An asparagine flanked by two leucines, just past the end of a helix, marks this site on the riboflavin-specific deaminase/reductase from Leptospiraceae. The binder is a 63-residue minibinder. All the structures and binding effects described here are computed, and none has been measured.

The target sequence, possibly one domain of the protein, is: MNSLPNVSVNMAMTLDGKVSRPDGRWYGLSSRNDKKRMDEIRSKAEVLILGKNSILNDDPVVHLRYVDNVQDPRPVILVRSGTIPKDKKVFRFSKIPPLIFCLDENHHLIQENLSSCAQIVPISGNDLSPLKALKVLSEMGYREILLEGGPSLNDSFFRLNLVSRIYLTIVPFIIGKKDLPSITGGREEYLDFDLKKWNLISSETLENEIFLIYENEMFLRP

The starting binder is: VTEDLTPEQRARLERIMALYLEYARDMYPDNPLFQEYLRQAPKMTVTEALKTLIRGVHRGFRP

In silico complex, binder last:
Amino acid sequence: MNSLPNVSVNMAMTLDGKVSRPDGRWYGLSSRNDKKRMDEIRSKAEVLILGKNSILNDDPVVHLRYVDNVQDPRPVILVRSGTIPKDKKVFRFSKIPPLIFCLDENHHLIQENLSSCAQIVPISGNDLSPLKALKVLSEMGYREILLEGGPSLNDSFFRLNLVSRIYLTIVPFIIGKKDLPSITGGREEYLDFDLKKWNLISSETLENEIFLIYENEMFLRP
Amino acid sequence: VTEDLTPEQRARLERIMALYLEYARDMYPDNPLFQEYLRQAPKMTVTEALKTLIRGVHRGFRP
């Protein structure tokens, strides 16, 4: 199949649209139900794309804990500069070696640091475009891709019109602070915002949380 | 009616289109629907051309 892979975004946000506390972390805000939903969504994905900053800041566990008998998504990490410490959980607990996309500029450094625990793919050119990453993932046979942020990673995919589905959890808190990021964290508006119009597919409530599924109108099935 | 694009705004959309064209030329070089897109694109606005190209790539240039 020669079409682009499907890309989904899964994010939680507060009533006032914030996806992190001022220190960039998300704590004390998610219920056990949200964690279970996250694992259920992850179980449908073949790849989970992670940004370098998400790994450095949160040291996430990709392994599915709240669902049984399903394969974990393969971690895919976009590293535009430098490297990542190899003692991060994504390198220690993944049954399939994570896939790292990098540039020619930092390829040698990443190869020296991570070749024993990851598959490394340099992307030609001066920019690690998400579209180039998706091309390689499609060539490897991956069709279902998941993003869980951060806001800058999400922005890079939204800006290129690469996202077909949004899973959004709204938690019953207000953080405030004018400049905290939303589910996207770019500096510029989307000039093609009408290509980012979304249809509500599902809305569910559980206790004081609401869970939404939106699909991109542009990618509607015939 | 919205305002016309500034040159900088047009350049931002054209960069997105260039990435998609590079991808489509590599993946669909002889595809009849992509070739028809290439014939029609000069007759479109930037926004129309971009929208059509993005849809085509996501659908694999299939009917």

That asparagine is the target's N161, and its backbone hydrogen-bonds to the binder's Y20 and H58. Binder helix 1 runs past the target's L191, L160, L131 and K135, while helix 3 lies against L195, M218, F219 and L4. Each step makes one or more swaps in the parent, the best design so far, and is judged against it.

With Q9I/D26E/L50M/K51Y, predicted affinity falls. In helix 3, Y51 trades the lysine's contact with the target's L195 for M218 and a hydrogen bond to D192. The other new side chains behave much like the old ones, but the binder's Y20 loses its bond to the N161 backbone, which may offset any gain.

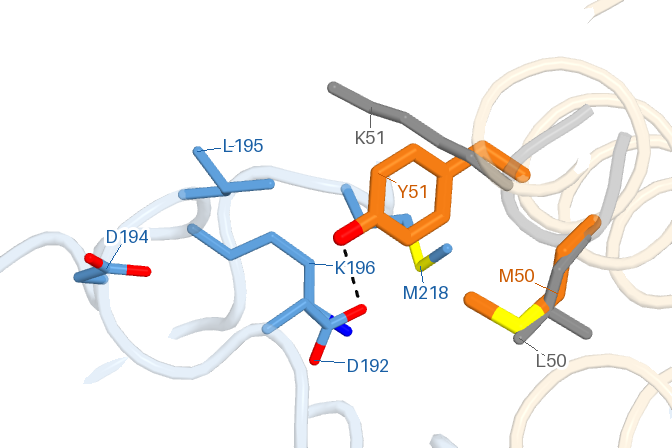
K51Y and L50M near the target's D192, L195 and M218, with old side chains in gray, new ones in orange and target residues in blue. Only one of the repeated predictions is pictured each time, with dashes for its possible hydrogen bonds; the text goes by what most predictions agree on, which may be fewer bonds.

R12Y is predicted to bind more tightly and becomes the parent. The helix 1 arginine forms salt bridges with the target's E188 and E189, but also sits near the positive R159. Tyrosine gives up those bridges, lies against Y190, L191 and D192, and hydrogen-bonds to R159 and D192. A neutral ring probably suits this patch of mixed charge by covering it without the repulsion.

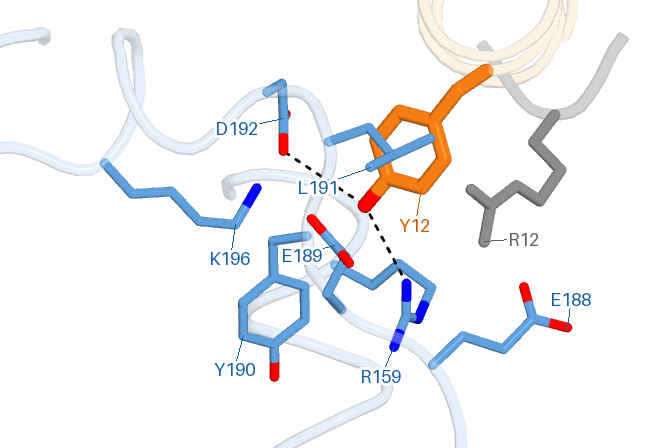
R12Y beside the target's R159 and E188 through D192.

D26V is expected to hurt. The helix 1 aspartate pairs with the target's K135, whereas the short, uncharged valine only grazes it. The lost salt bridge is the likely cost, despite new backbone hydrogen bonds elsewhere.

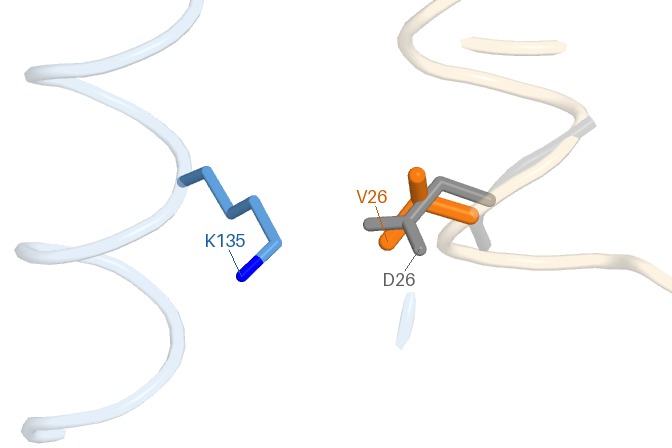
D26V opposite the target's K135.

Predicted affinity drops sharply with Y12K/Y23V/R55V/G60H. The variant cannot be placed reliably, so only the parent's contacts are informative. The swaps remove the Y12 ring, the Y23 ring that touches the target's L4, L131 and K135, and the arginine that bonds to the M218 and L220 backbone. Any of these losses could matter.

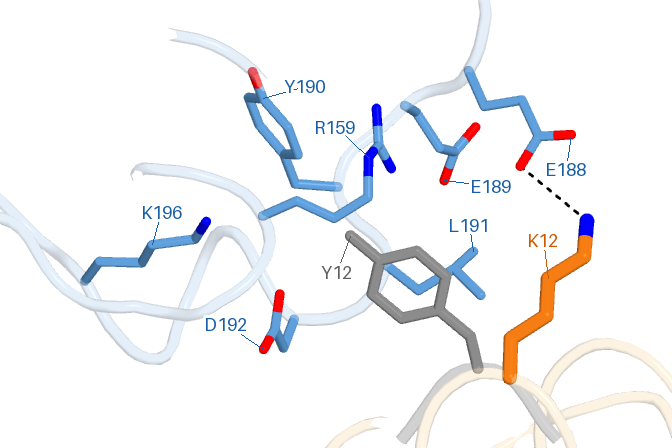
Y12K with the target's R159 and E188 through D192.

Y12V is predicted to bind more weakly. Valine still reaches the target's L191, but the contacts with Y190 and D192 go, along with the tyrosine's hydrogen bonds. A small hydrophobic group seems unable to span this loop.

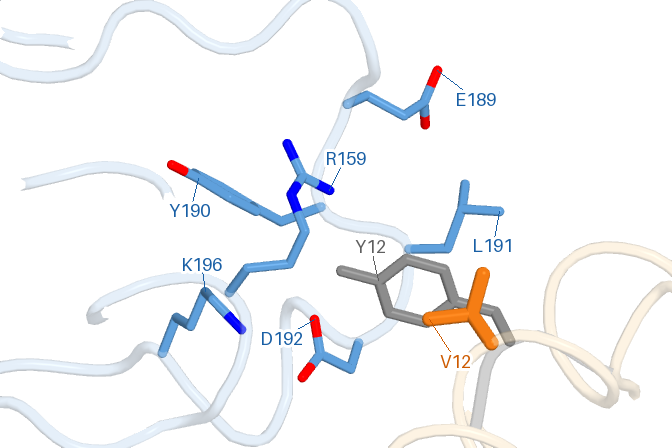
Y12V near the target's R159, Y190, L191 and D192.

For G60Y, in the binder's C-terminal loop, the prediction is a fall in affinity. Glycine skims the target's N2 and S3, while tyrosine skims R221 and P222, and the binder's R59 gains contact with F219. These contacts do not explain the decline, though the tail may need glycine's flexibility.

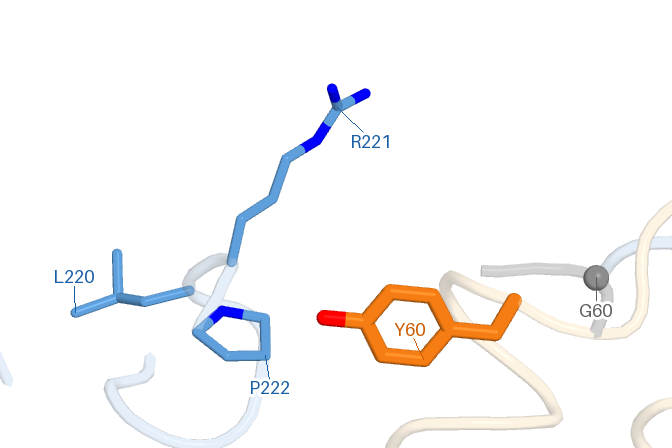
G60Y near the target's L220, R221 and P222, with the old binder laid onto the new pose.

L13M/Y23Q/L50P/K51R is predicted to be severely damaging. No dependable arrangement of the complex emerges. Glutamine takes away the ring that rests against the target's L4 and L131, and proline probably disrupts helix 3 where it faces L195, but the effects cannot be separated.

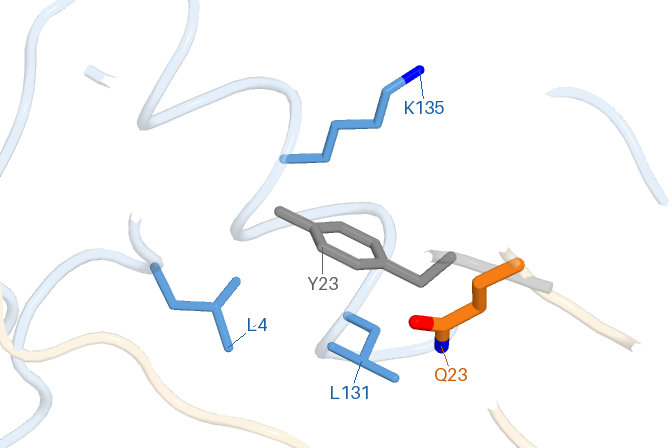
Y23Q by the target's L4, L131 and K135, with the variant laid onto the parent's pose.

With Q9V/L19E/L50F/V57T, predicted affinity rises, and all four swaps carry forward in the new parent. In helix 1, E19 turns a marginal position into a hydrogen bond with the target's S129 and a contact with L160. In helix 3, the larger F50 covers D192 as well as L195. V9 and T57 retain the contacts with L191 and L4, while the binder's Y12 loses its bond to R159. E19 and F50 are plausible contributors, though neither is tested alone.

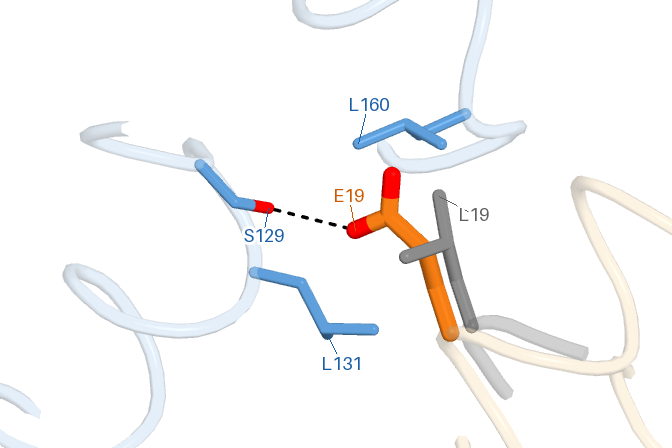
L19E among the target's S129, L131 and L160.

Y20E/D26E/Y28F/F50V is predicted to bind far more weakly. E20 loses the tyrosine's hold on the target's L131 and its bonds to the L160 and N161 backbone, leaving a charge beside leucines. The binder's H58 also lets go of L4, N161 and L162. V50 falls short of the target, and F28 lacks the hydroxyl to bond with the N2 backbone, although E26 keeps the K135 salt bridge. The center of the interface appears to loosen.

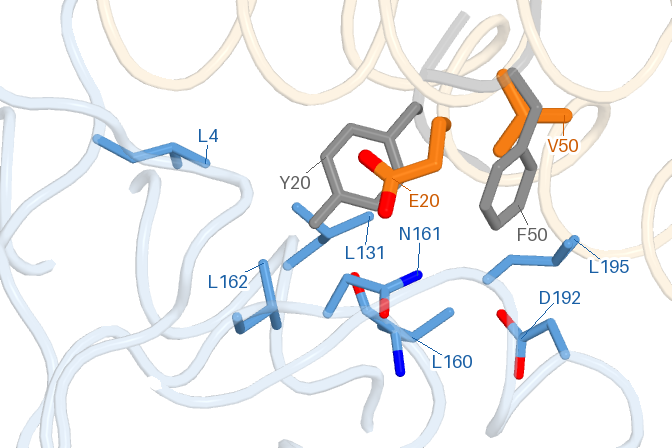
Y20E and F50V with the target's L131, L160, N161, D192 and L195.

E19S/E22K/F50L/H58F is expected to hurt badly. In helix 3, F58 touches the target's L4, L162 and F219 just as histidine does, but cannot hydrogen-bond to the N161 backbone. S19 loses the S129 bond, L50 loses steady contact, and position 22 is peripheral either way. Filling the space at 58 may not suffice without a polar atom, but the other swaps cloud that reading.

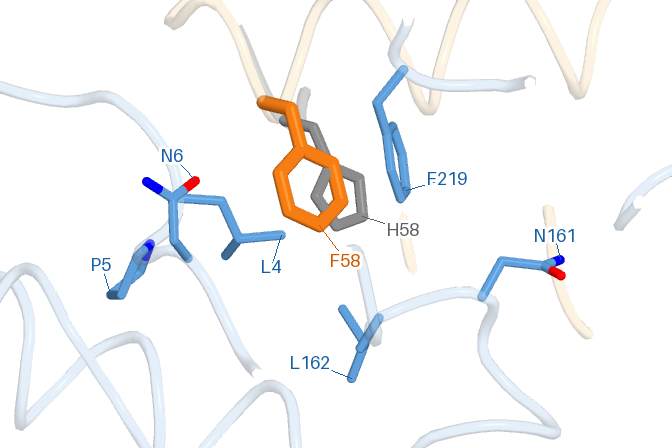
H58F among the target's L4, N161, L162 and F219.

Predicted affinity falls for E19Q/M27R/F50L/T57V. At the end of helix 1, R27 keeps methionine's contact with the target's K135, reaches N2 and hydrogen-bonds to S138. However, Q19 lacks the S129 bond, L50 only brushes L195, and the binder's Y20 loses its bond to N161. V57 still meets L4. The losses presumably outweigh what arginine adds.

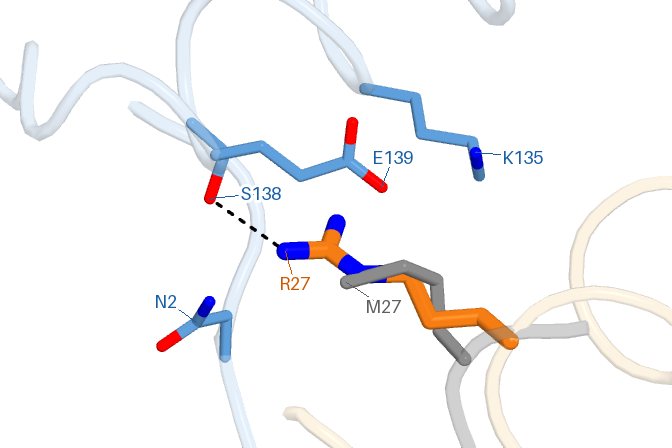
M27R near the target's N2, K135, S138 and E139.

The swap I16R is predicted to be damaging. Neither side chain makes more than glancing contact from this helix 1 position, but arginine brings a positive charge toward the target's R159. The binder's E19 also loses its bond to S129, so repulsion and local rearrangement are both possible causes.

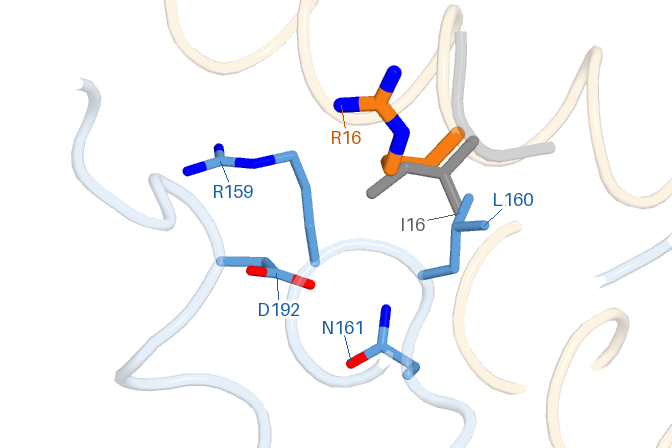
I16R facing the target's R159, L160, N161 and D192.

I54A is predicted to bind more weakly. From helix 3, isoleucine nestles against the target's N161, M218 and F219, a surface that alanine scarcely reaches. The binder's F50 shifts its contact from D192 to M218, apparently without making up for the missing hydrophobic bulk.

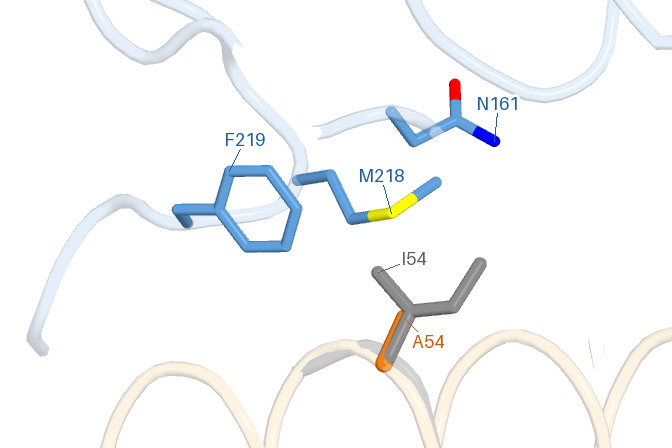
I54A against the target's N161, M218 and F219.

Y12V, now made in the current parent, lowers predicted affinity. Valine again keeps only the target's L191, giving up Y190 and D192. Since Y12 shows no hydrogen bonds to the target in this parent, the ring's coverage of the loop probably matters in its own right.

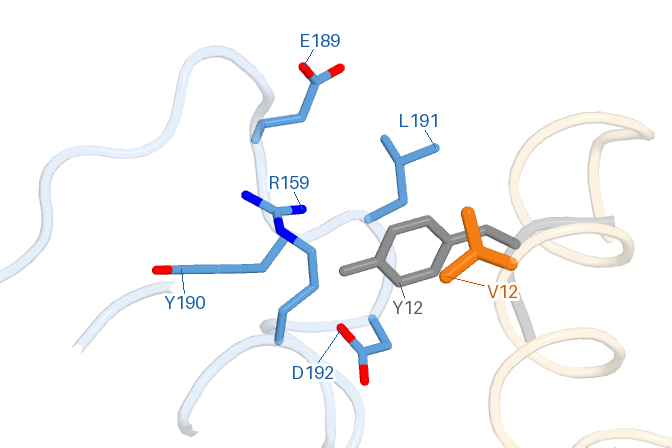
Y12V beside the target's Y190, L191 and D192.

L13I/Y28I/F50Y/R62N is expected to hurt. Y50 preserves the ring's contacts and adds hydrogen bonds to the target's N161 and D192. Meanwhile, I13 pulls back from L195, I28 loses the bond to the N2 backbone, and N62 gives up a faint contact with the target's N-terminus. Those losses may mask a useful hydroxyl, or the hydroxyl may not repay the cost of shedding water.

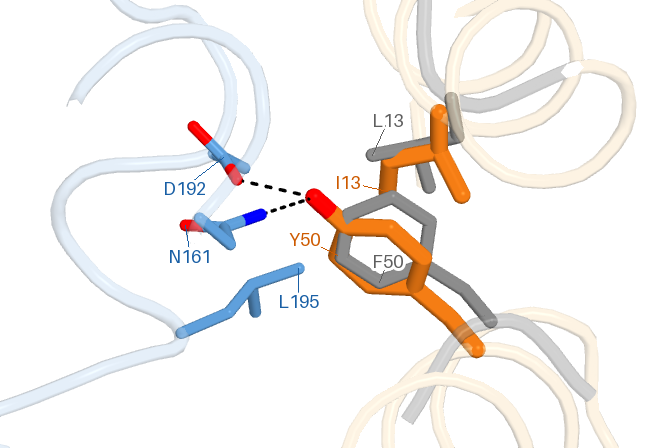
F50Y and L13I around the target's N161, D192 and L195.

P63K is predicted to be tolerated, with affinity about unchanged, and the parent stays. Neither proline nor lysine at the binder's C-terminus holds any lasting contact with the target, which fits the indifference.

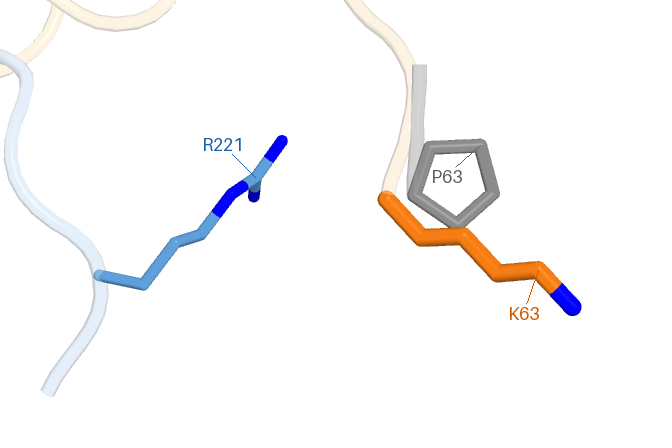
P63K with the target's R221.

With E19K/Y20F/Y23Q/K51L, predicted affinity falls steeply. F20 sits among the target's L131, L160 and L162 but has no hydroxyl for the backbone bonds. Q23 gains a bond to the L131 backbone while losing L4, K19 loses S129, and L51 leaves L195. The changes to the two helix 1 tyrosines are suspects, but share the blame with the other swaps.

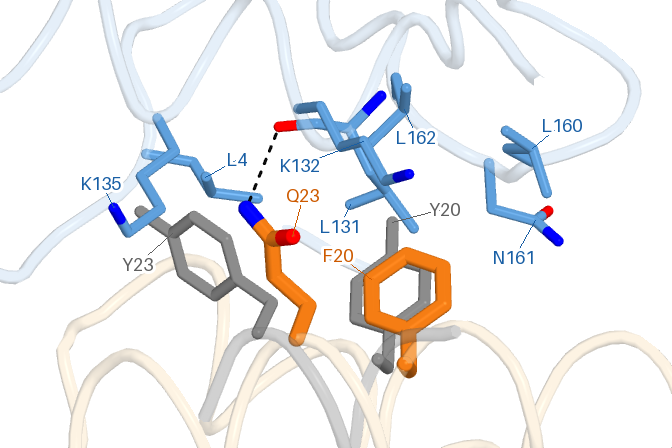
Y20F and Y23Q near the target's L4, L131, K135, L160, N161 and L162.

T57W is predicted to bind much more weakly. Tryptophan keeps threonine's contact with the target's L4 and extends from helix 3 to L131, so the contacts alone do not account for the result. The binder's Y20 and Y23 already occupy that leucine, and the large ring may crowd them.

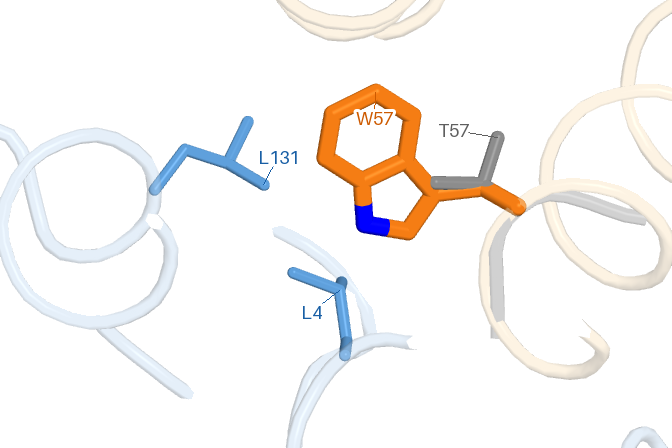
T57W by the target's L4 and L131.

The best design overall carries Q9V/R12Y/L19E/L50F/V57T. It is predicted to bind far more tightly than the starting binder, with a confidently modelled interface.

Its sequence is: VTEDLTPEVRAYLERIMAEYLEYARDMYPDNPLFQEYLRQAPKMTVTEAFKTLIRGTHRGFRP

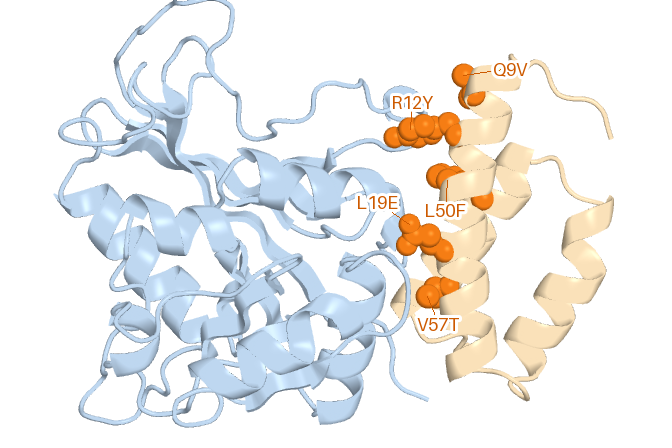
The whole final complex, with the target in pale blue, the binder in pale orange and side chains that differ from the start as orange spheres.

For this target, the predictions favor a hydrophobic interface with a few well-placed polar groups. Single swaps give the clearest guidance. Binder position 12 prefers tyrosine across the target's Y190, L191 and D192, position 26 an acid opposite K135, and position 54 a substantial aliphatic side chain against M218 and F219. Position 57 does better with a compact residue beside L4.

Combined swaps support the rest less directly. The predictions favor keeping the binder's Y20 and H58, which pair ring contacts with hydrogen bonds to the N161 backbone, and Y23 against L4 and L131. They also lean toward glutamate at 19 for the target's S129 and phenylalanine at 50 over D192 and L195.

The changes to avoid are positive charge near the target's R159, smaller side chains at binder positions 12 and 54, tryptophan at 57, tyrosine in place of G60, and probably proline within helix 3. Position 63 appears to accept change, while added contacts elsewhere are no guarantee of higher predicted affinity.